# Substitutions in a nanobody designed against a Rickettsiales isomerase

The target is 5-carboxymethyl-2-hydroxymuconate Delta-isomerase from Rickettsiales, with the sequence: MPHAVIEYTTNVNYPTEFAKITQIVHNVMIQSKLFSVKDIKTRSHKIDDFLLGEKGRQGSFVHVTIYLLEGRTILQKQTLSETLLEALQAPLINVDQLTINIQEIVKDTYRKHVRS

The starting binder is a 120-residue nanobody (VHH): QVQLQESGGGLVQPGGSLRLSCAASGSILGILRMGWYRQDPGKGRELVALIYSRGRTNYAGSVKGRFTISRDNAKNTVYLEMSSLKPEDTAVYYCNALILTADLAVPHFWGQGTQVTVSS

Structure prediction before any mutation:
Amino acid sequence: MPHAVIEYTTNVNYPTEFAKITQIVHNVMIQSKLFSVKDIKTRSHKIDDFLLGEKGRQGSFVHVTIYLLEGRTILQKQTLSETLLEALQAPLINVDQLTINIQEIVKDTYRKHVRS
Amino acid sequence: QVQLQESGGGLVQPGGSLRLSCAASGSILGILRMGWYRQDPGKGRELVALIYSRGRTNYAGSVKGRFTISRDNAKNTVYLEMSSLKPEDTAVYYCNALILTADLAVPHFWGQGTQVTVSS
């Protein structure tokens, strides 16, 4: 753990390659100091079939979900989500809605193997 | 280069007030947040207050209701209004800014520190 997952709609002229957005999220995760850098897994998914409220297919959004193990404080999680939101506002200026969710994962059901 | 310039520290009696300022200068693409940390001798730096570019704030519990952080985006300057000061607020106060740079890094920048002393 952790995993950062980015979902983005295809109806936006992003000012840069979306790979750079993925890199910004990854760098925020590193800078948070909440995780071992080796464990941070960051990815983005292009979303072709979407609707946003009354705008329907003309609406655009980017949603970021951060999966992390339970045990961080409310302040640590708030700081992480606020930092992500602020880091992404300028690069995602053309997006109607940007949302960040922090999702805790139960430790007792999580499993990891690292190839040696 | 990015530099942070702190001012406003000093000696004050218990119950008194101080205003700290921190101005960021240099090659800045975007400031994600600015804030204040403080450090007692022999201890690590402790968060005091943060302010984000959109004005959302977070405070340490020990200062909530007594300290107010504010930001002037036109001047890239953050302020900490400290009131009802107590001897336990005595520390070196460090300005911190989290900045998005052109290489997409999100580095922290720190000031050199300003001493706040609360004593009778």

Residues are numbered sequentially along each chain, without an antibody numbering scheme. The site spans two helical stretches of the target, roughly K20 to Q31 and L75 to Q89. At the outset, the binder's CDR1 and CDR2 loops face the second stretch, while CDR3 reaches the first.

All structures and binding outcomes here are computed predictions, and none is measured. Each step is compared with the baseline, the best design up to that point.

## Step 1: L32E

With L32E, predicted affinity falls. In the starting design, L32 of CDR1 rests against target E86 and A87, whereas the glutamate variant cannot be placed reliably on the target. A likely reason is that it trades a hydrophobic contact for a negative charge beside the already acidic E86. The starting design remains the baseline.

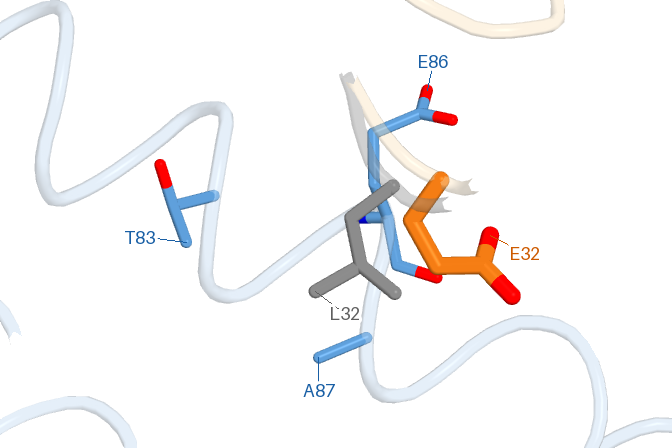
L32E is shown near target T83, E86 and A87, with the old side chain in gray, the new one in orange and target residues in blue. Dashes in these pictures mark polar contacts in a single prediction; a bond that most other predictions lack is treated as absent in the text.

## Step 2: Y52W + S53A

Y52W + S53A leaves predicted affinity about level. In CDR2, Y52 lies against target E82 and E86, while the larger tryptophan meets T79 instead. Alanine lacks the hydroxyl with which S53 hydrogen-bonds to target E86, and binder R33 also loses its hydrogen bond to target T83. The tryptophan contact may offset these losses, but neither substitution is kept.

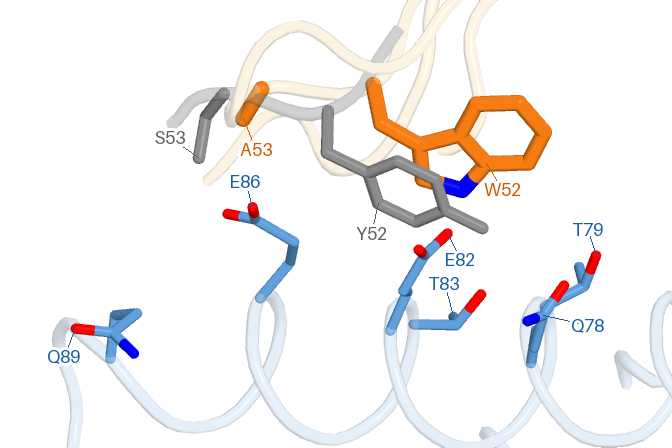
Y52W + S53A is shown with target residues including T79, E82, T83 and E86.

## Step 3: R33F + L50F

The R33F + L50F variant ranks about the same as the baseline. Phenylalanine at CDR1 position 33 gives up the hydrogen bond to target T83 and only grazes that residue. CDR2 position 50 has no stable contact with either side chain. Elsewhere, binder L32 gains contact with target T83 and binder V106 with target Q31, perhaps compensating. The baseline is unchanged.

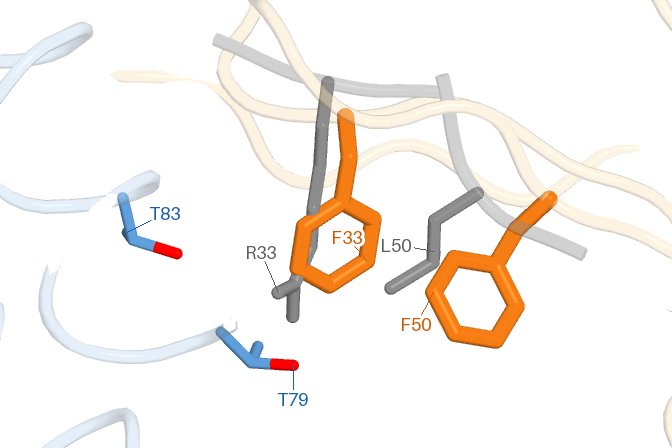
R33F + L50F is shown with target T79 and T83.

## Step 4: R56T + L104N

R56T + L104N is predicted to boost binding. In CDR2, threonine still touches target E82 but cannot form the salt bridge that R56 makes with it. In CDR3, asparagine keeps the contact with target I24 and the backbone hydrogen bond to N27, while losing K20. Binder L50 now settles against target T79.

The substituted positions themselves only lose interactions, so their contacts do not explain the gain, although a slightly different seating of CDR2 might. Both substitutions enter the baseline.

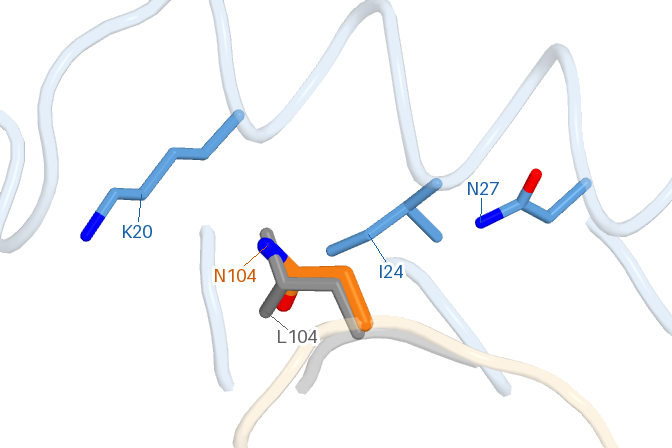
L104N is shown with target K20, I24 and N27.

## Step 5: L98I

The L98I variant is expected to be a weaker binder. L98 of CDR3 lies against target Q31 in the baseline, and with isoleucine the model finds no dependable binding arrangement. The two side chains are equally large and similarly hydrophobic, which points to shape: isoleucine branches next to the backbone and may crowd the base of the loop. Leucine stays.

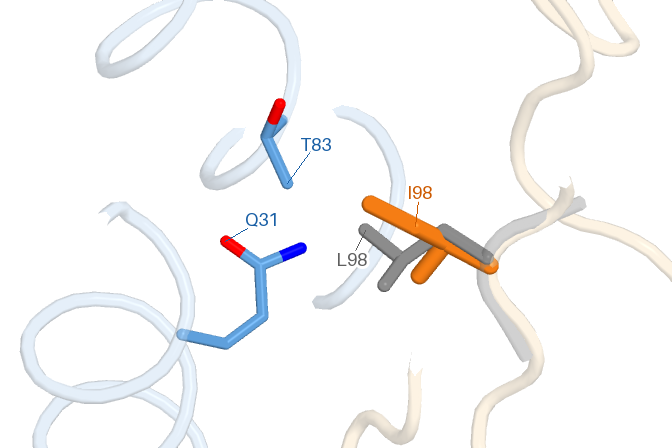
L98I is shown with target Q31 and T83.

## Step 6: Y52F

Predicted affinity rises with Y52F. Phenylalanine preserves the tyrosine's contacts with target E82 and E86 and adds T83. Since only a hydroxyl is removed, this position appears to be served by nonpolar contact, plausibly with the methylene groups of the glutamates and the methyl of the threonine. Y52F is carried forward.

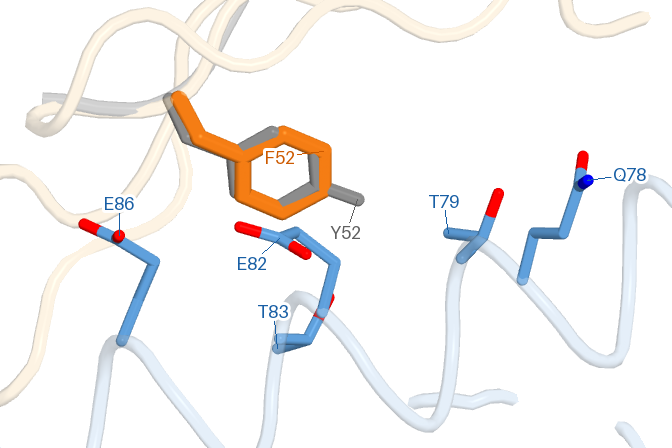
Y52F is shown with target residues including E82, T83 and E86.

## Step 7: S53R + N58L

S53R + N58L ranks far higher than the baseline. Both original CDR2 residues are marginal at this stage, with S53 just brushing target E86 and N58 skimming L75, Q78, T79 and E82. R53 lies along E86, forms a salt bridge with it and hydrogen-bonds to its backbone. L58 makes steady contact with Q78 and T79.

A long cationic side chain suits an exposed glutamate, and leucine can cover the nonpolar parts of the helix surface. Either could account for much of the gain, and both join the baseline.

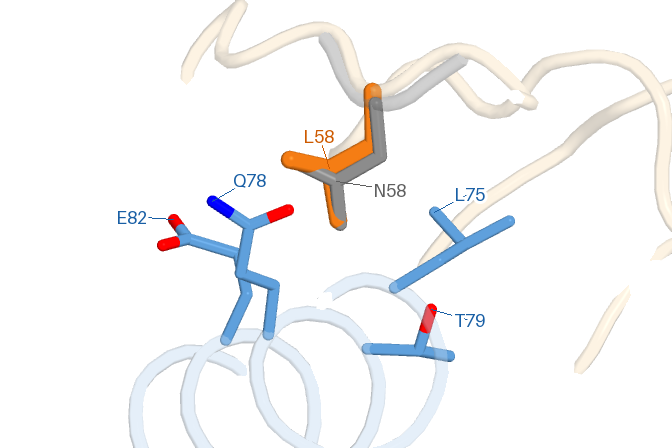
N58L is shown with target L75, Q78, T79 and E82.

## Step 8: F52R

F52R is predicted to diminish binding sharply. The phenylalanine's contacts with target E82, T83 and E86 give way to a complex that cannot be modelled with confidence. Two nearby glutamates might seem to invite an arginine, but position 52 probably sits too snugly against the helix to accommodate and solvate a charged group. F52 is retained.

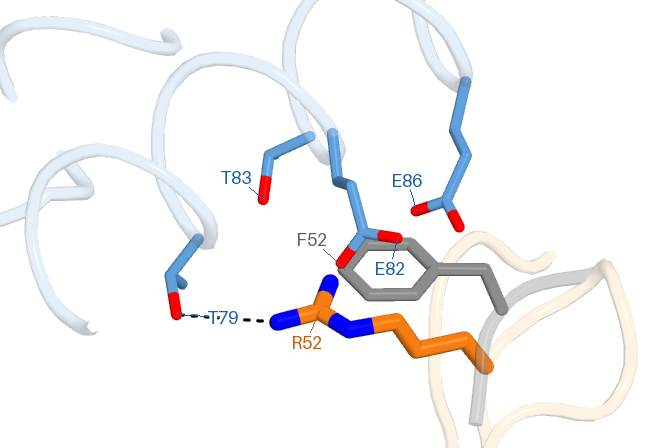
F52R is shown with target T79, E82, T83 and E86.

## Step 9: L32M + R53I

Predicted affinity changes little with L32M + R53I. Methionine reproduces the leucine's contacts with target E86 and A87. Isoleucine still leans on E86, but the salt bridge and hydrogen bond from position 53 disappear, as does a backbone hydrogen bond from binder R54 to E86. The salt bridge therefore seems dispensable when a sizeable side chain covers E86, unless methionine is masking a loss. The baseline stands.

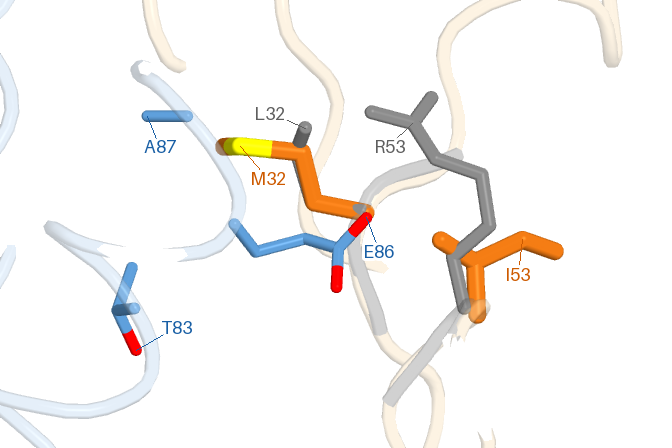
L32M + R53I is shown with target T83, E86 and A87.

## Step 10: F52V + N104F

The F52V + N104F variant is expected to be a much weaker binder. In the baseline, F52 covers target E82, T83 and E86, while N104 meets I24 and bonds through its backbone to N27. The variant has no well-defined position on the target. Valine may be too short to reach the helix, or phenylalanine too bulky beside I24, and the two effects cannot be separated. Neither substitution is adopted.

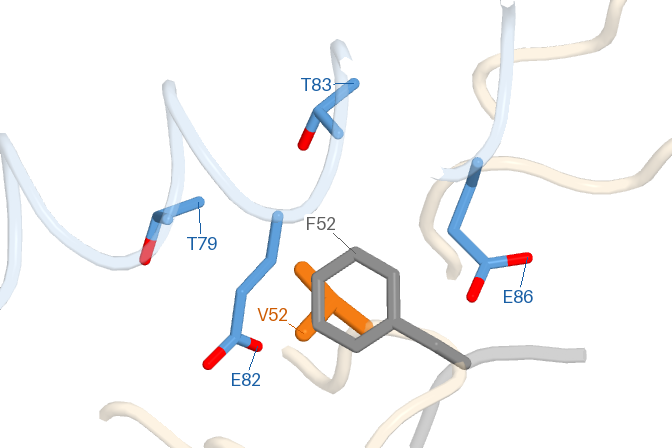
F52V is shown with target T79, E82, T83 and E86.

## Step 11: L50Y

L50Y ranks lower. Tyrosine touches target T79 just as leucine does, and binder L58 even gains contact with target L75, so the contacts do not account for the decline. Phenylalanine was tolerated here in step 3, alongside R33F, which hints that the hydroxyl or the since-altered surroundings matter more than the ring itself. L50 stays.

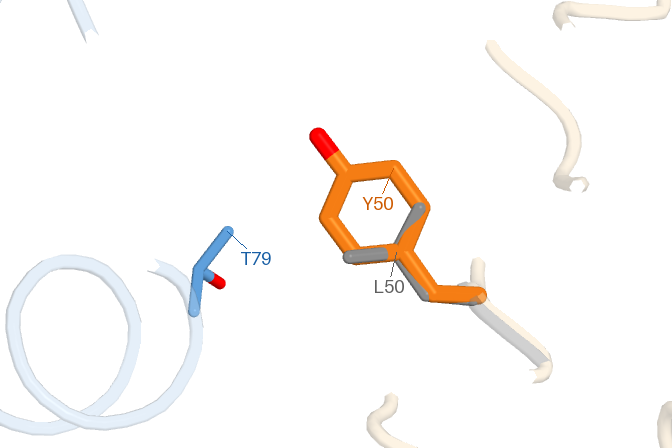
L50Y is shown with target T79.

## Step 12: Y59N

Y59N makes no appreciable difference to predicted binding. Both side chains at this CDR2 position only graze target L75, consistent with a place at the edge of the interface. Binder V106 loses contact with target V28, at no evident cost. The baseline keeps Y59.

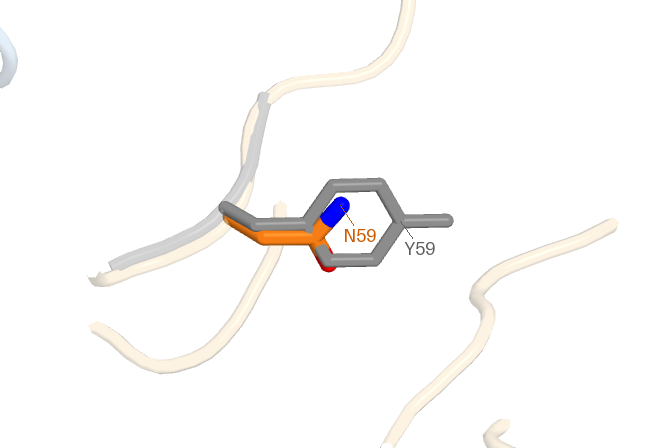
Y59N is shown with no target residue close enough to be drawn.

## Step 13: R33K + L58V

With R33K + L58V, predicted affinity falls steeply. Lysine preserves the hydrogen bond to target T83. Valine keeps target Q78 but exchanges T79 for L75, and binder R54 loses contact with target Q89. These changes look modest for so large a decline. The shorter valine may cover the helix less well, though a cost from lysine cannot be excluded. Both substitutions are discarded.

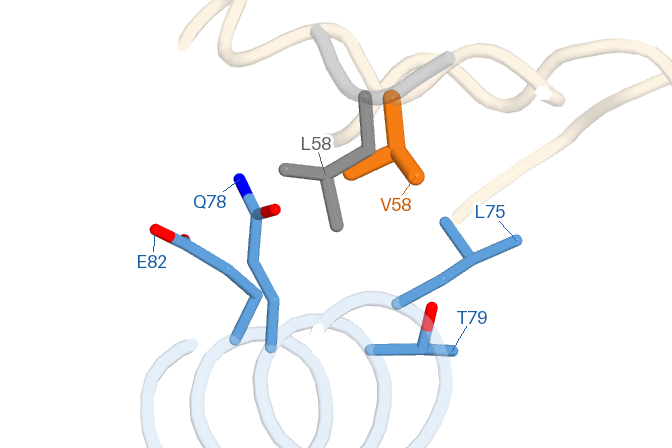
L58V is shown with target L75, Q78, T79 and E82.

## Step 14: I28T + F52L + N104L + P107I

I28T + F52L + N104L + P107I is expected to give a stronger binder. Positions 28 in CDR1 and 107 in CDR3 have no stable target contact before or after. L52 holds on to target E82 and E86 but not T83. Restoring leucine at 104 extends its contact from target I24 to K20 and Q23, with the backbone hydrogen bond to N27 intact.

Other binder residues adjust as well. R54 gains a hydrogen bond to the backbone of target E82 while leaving Q89, L58 reaches E82 as T56 loses it, and H108 hydrogen-bonds to the backbone of target Q31. Broader nonpolar contact at 104 and a reseated CDR3 may both contribute, but no single substitution can be credited. All four pass into the baseline.

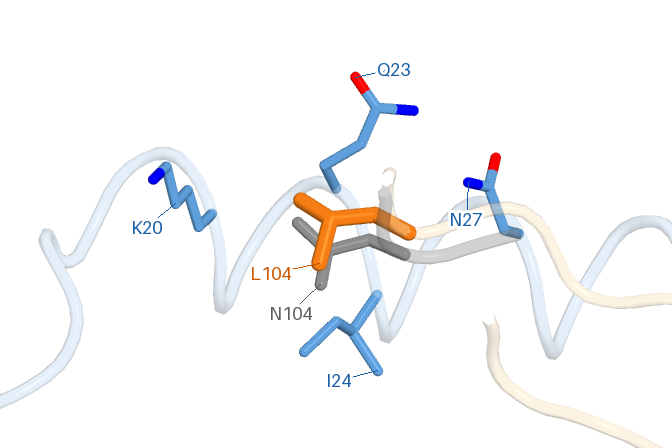
N104L is shown with target K20, Q23, I24 and N27.

## Step 15: L32I + R53S

L32I + R53S is predicted to diminish binding. Isoleucine maintains the contacts with target E86 and A87. Serine still touches E86, but the salt bridge and backbone hydrogen bond are gone. Read beside step 9, this suggests that a small residue at 53 replaces arginine less well than a larger hydrophobic one, although branching at 32 could also be responsible. The baseline is unchanged.

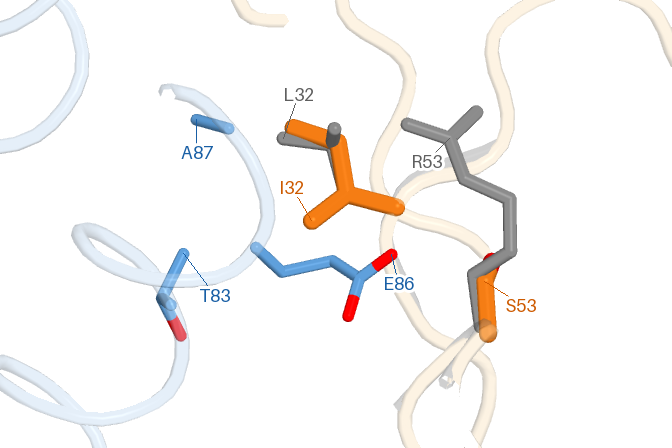
L32I + R53S is shown with target T83, E86 and A87.

## Step 16: V106E

The V106E variant ranks far lower. V106 of CDR3 nestles against target N27, V28 and Q31, and with glutamate no credible complex emerges. Burying a carboxylate against V28, with no positive partner among these residues, is probably costly. Valine is retained.

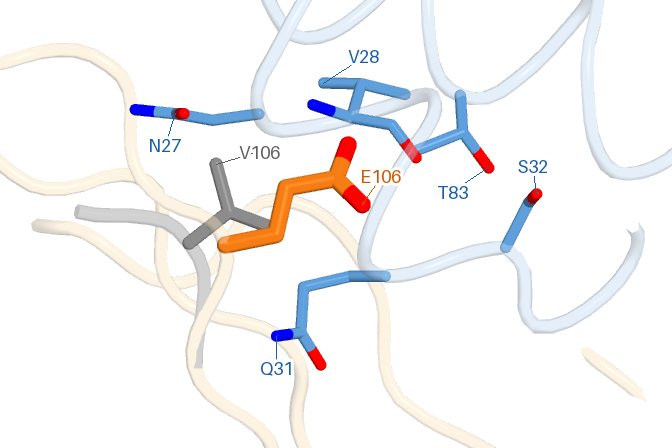
V106E is shown laid onto the baseline's pose, with target residues including N27, V28 and Q31.

## Step 17: R33G + L52I + L58W + Y59K

Predicted affinity falls greatly with R33G + L52I + L58W + Y59K. In the baseline, R33 hydrogen-bonds to target T83, L52 contacts E82 and E86, L58 covers Q78, T79 and E82, and Y59 skims L75. The variant's placement is too uncertain to assign new contacts. Glycine may loosen CDR1, while isoleucine or tryptophan may fit poorly against the helix, but the cause is unresolved. None is kept.

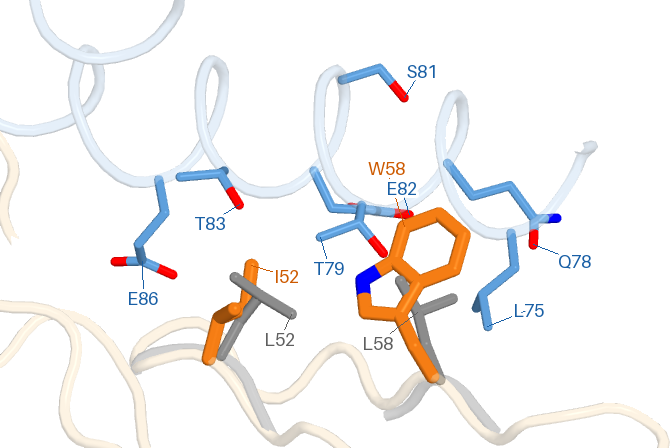
L58W + L52I is shown laid onto the baseline's pose, with target residues including Q78, T79, E82 and E86.

## The final design

The best design overall is that of step 14: QVQLQESGGGLVQPGGSLRLSCAASGSTLGILRMGWYRQDPGKGRELVALILRRGTTLYAGSVKGRFTISRDNAKNTVYLEMSSLKPEDTAVYYCNALILTADLAVIHFWGQGTQVTVSS

It differs from the start by I28T + Y52L + S53R + R56T + N58L + P107I, with position 104 back at leucine. It ranks far higher than the starting design, and its interface is predicted with confidence.

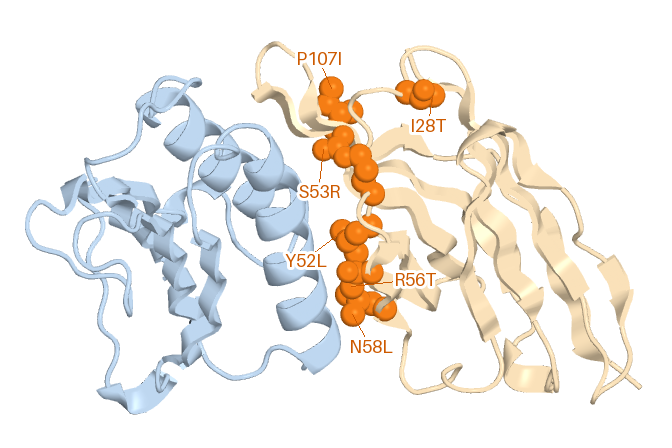
The final complex is shown with the target in pale blue, the binder in pale orange and the side chains that differ from the start as orange spheres.

## What the target wants from a binder

Along the target helix from L75 to Q89, the predictions favor hydrophobic contact flanked by arginines. Binder L47 in the framework meets L75, L50 meets T79, and L58 covers Q78, T79 and E82. Position 52 suits phenylalanine or leucine against E82 and E86, and position 32 suits leucine, or perhaps methionine, against E86 and A87. Binder R53 forms a salt bridge with E86 and R54 with both glutamates, although isoleucine appears tolerable at 53. Binder R33 hydrogen-bonds to T83, a bond that some variants lose at no net cost.

On the helix from K20 to Q31, the predictions favor aliphatic side chains in CDR3: L100 and L104 around target I24, V106 against V28, and leucine over isoleucine at 98. Hydrogen bonds from the L104 backbone to target N27 and from H108 to the backbone of target Q31 complete this side.

The predictions disfavor charge at the nonpolar contacts, namely glutamate at binder positions 32 and 106 and arginine at 52, even where a complementary charge lies nearby. Tyrosine at 50 is also unfavorable. Valine or isoleucine at 52 and valine or tryptophan at 58 warrant caution, though each appears only alongside other substitutions.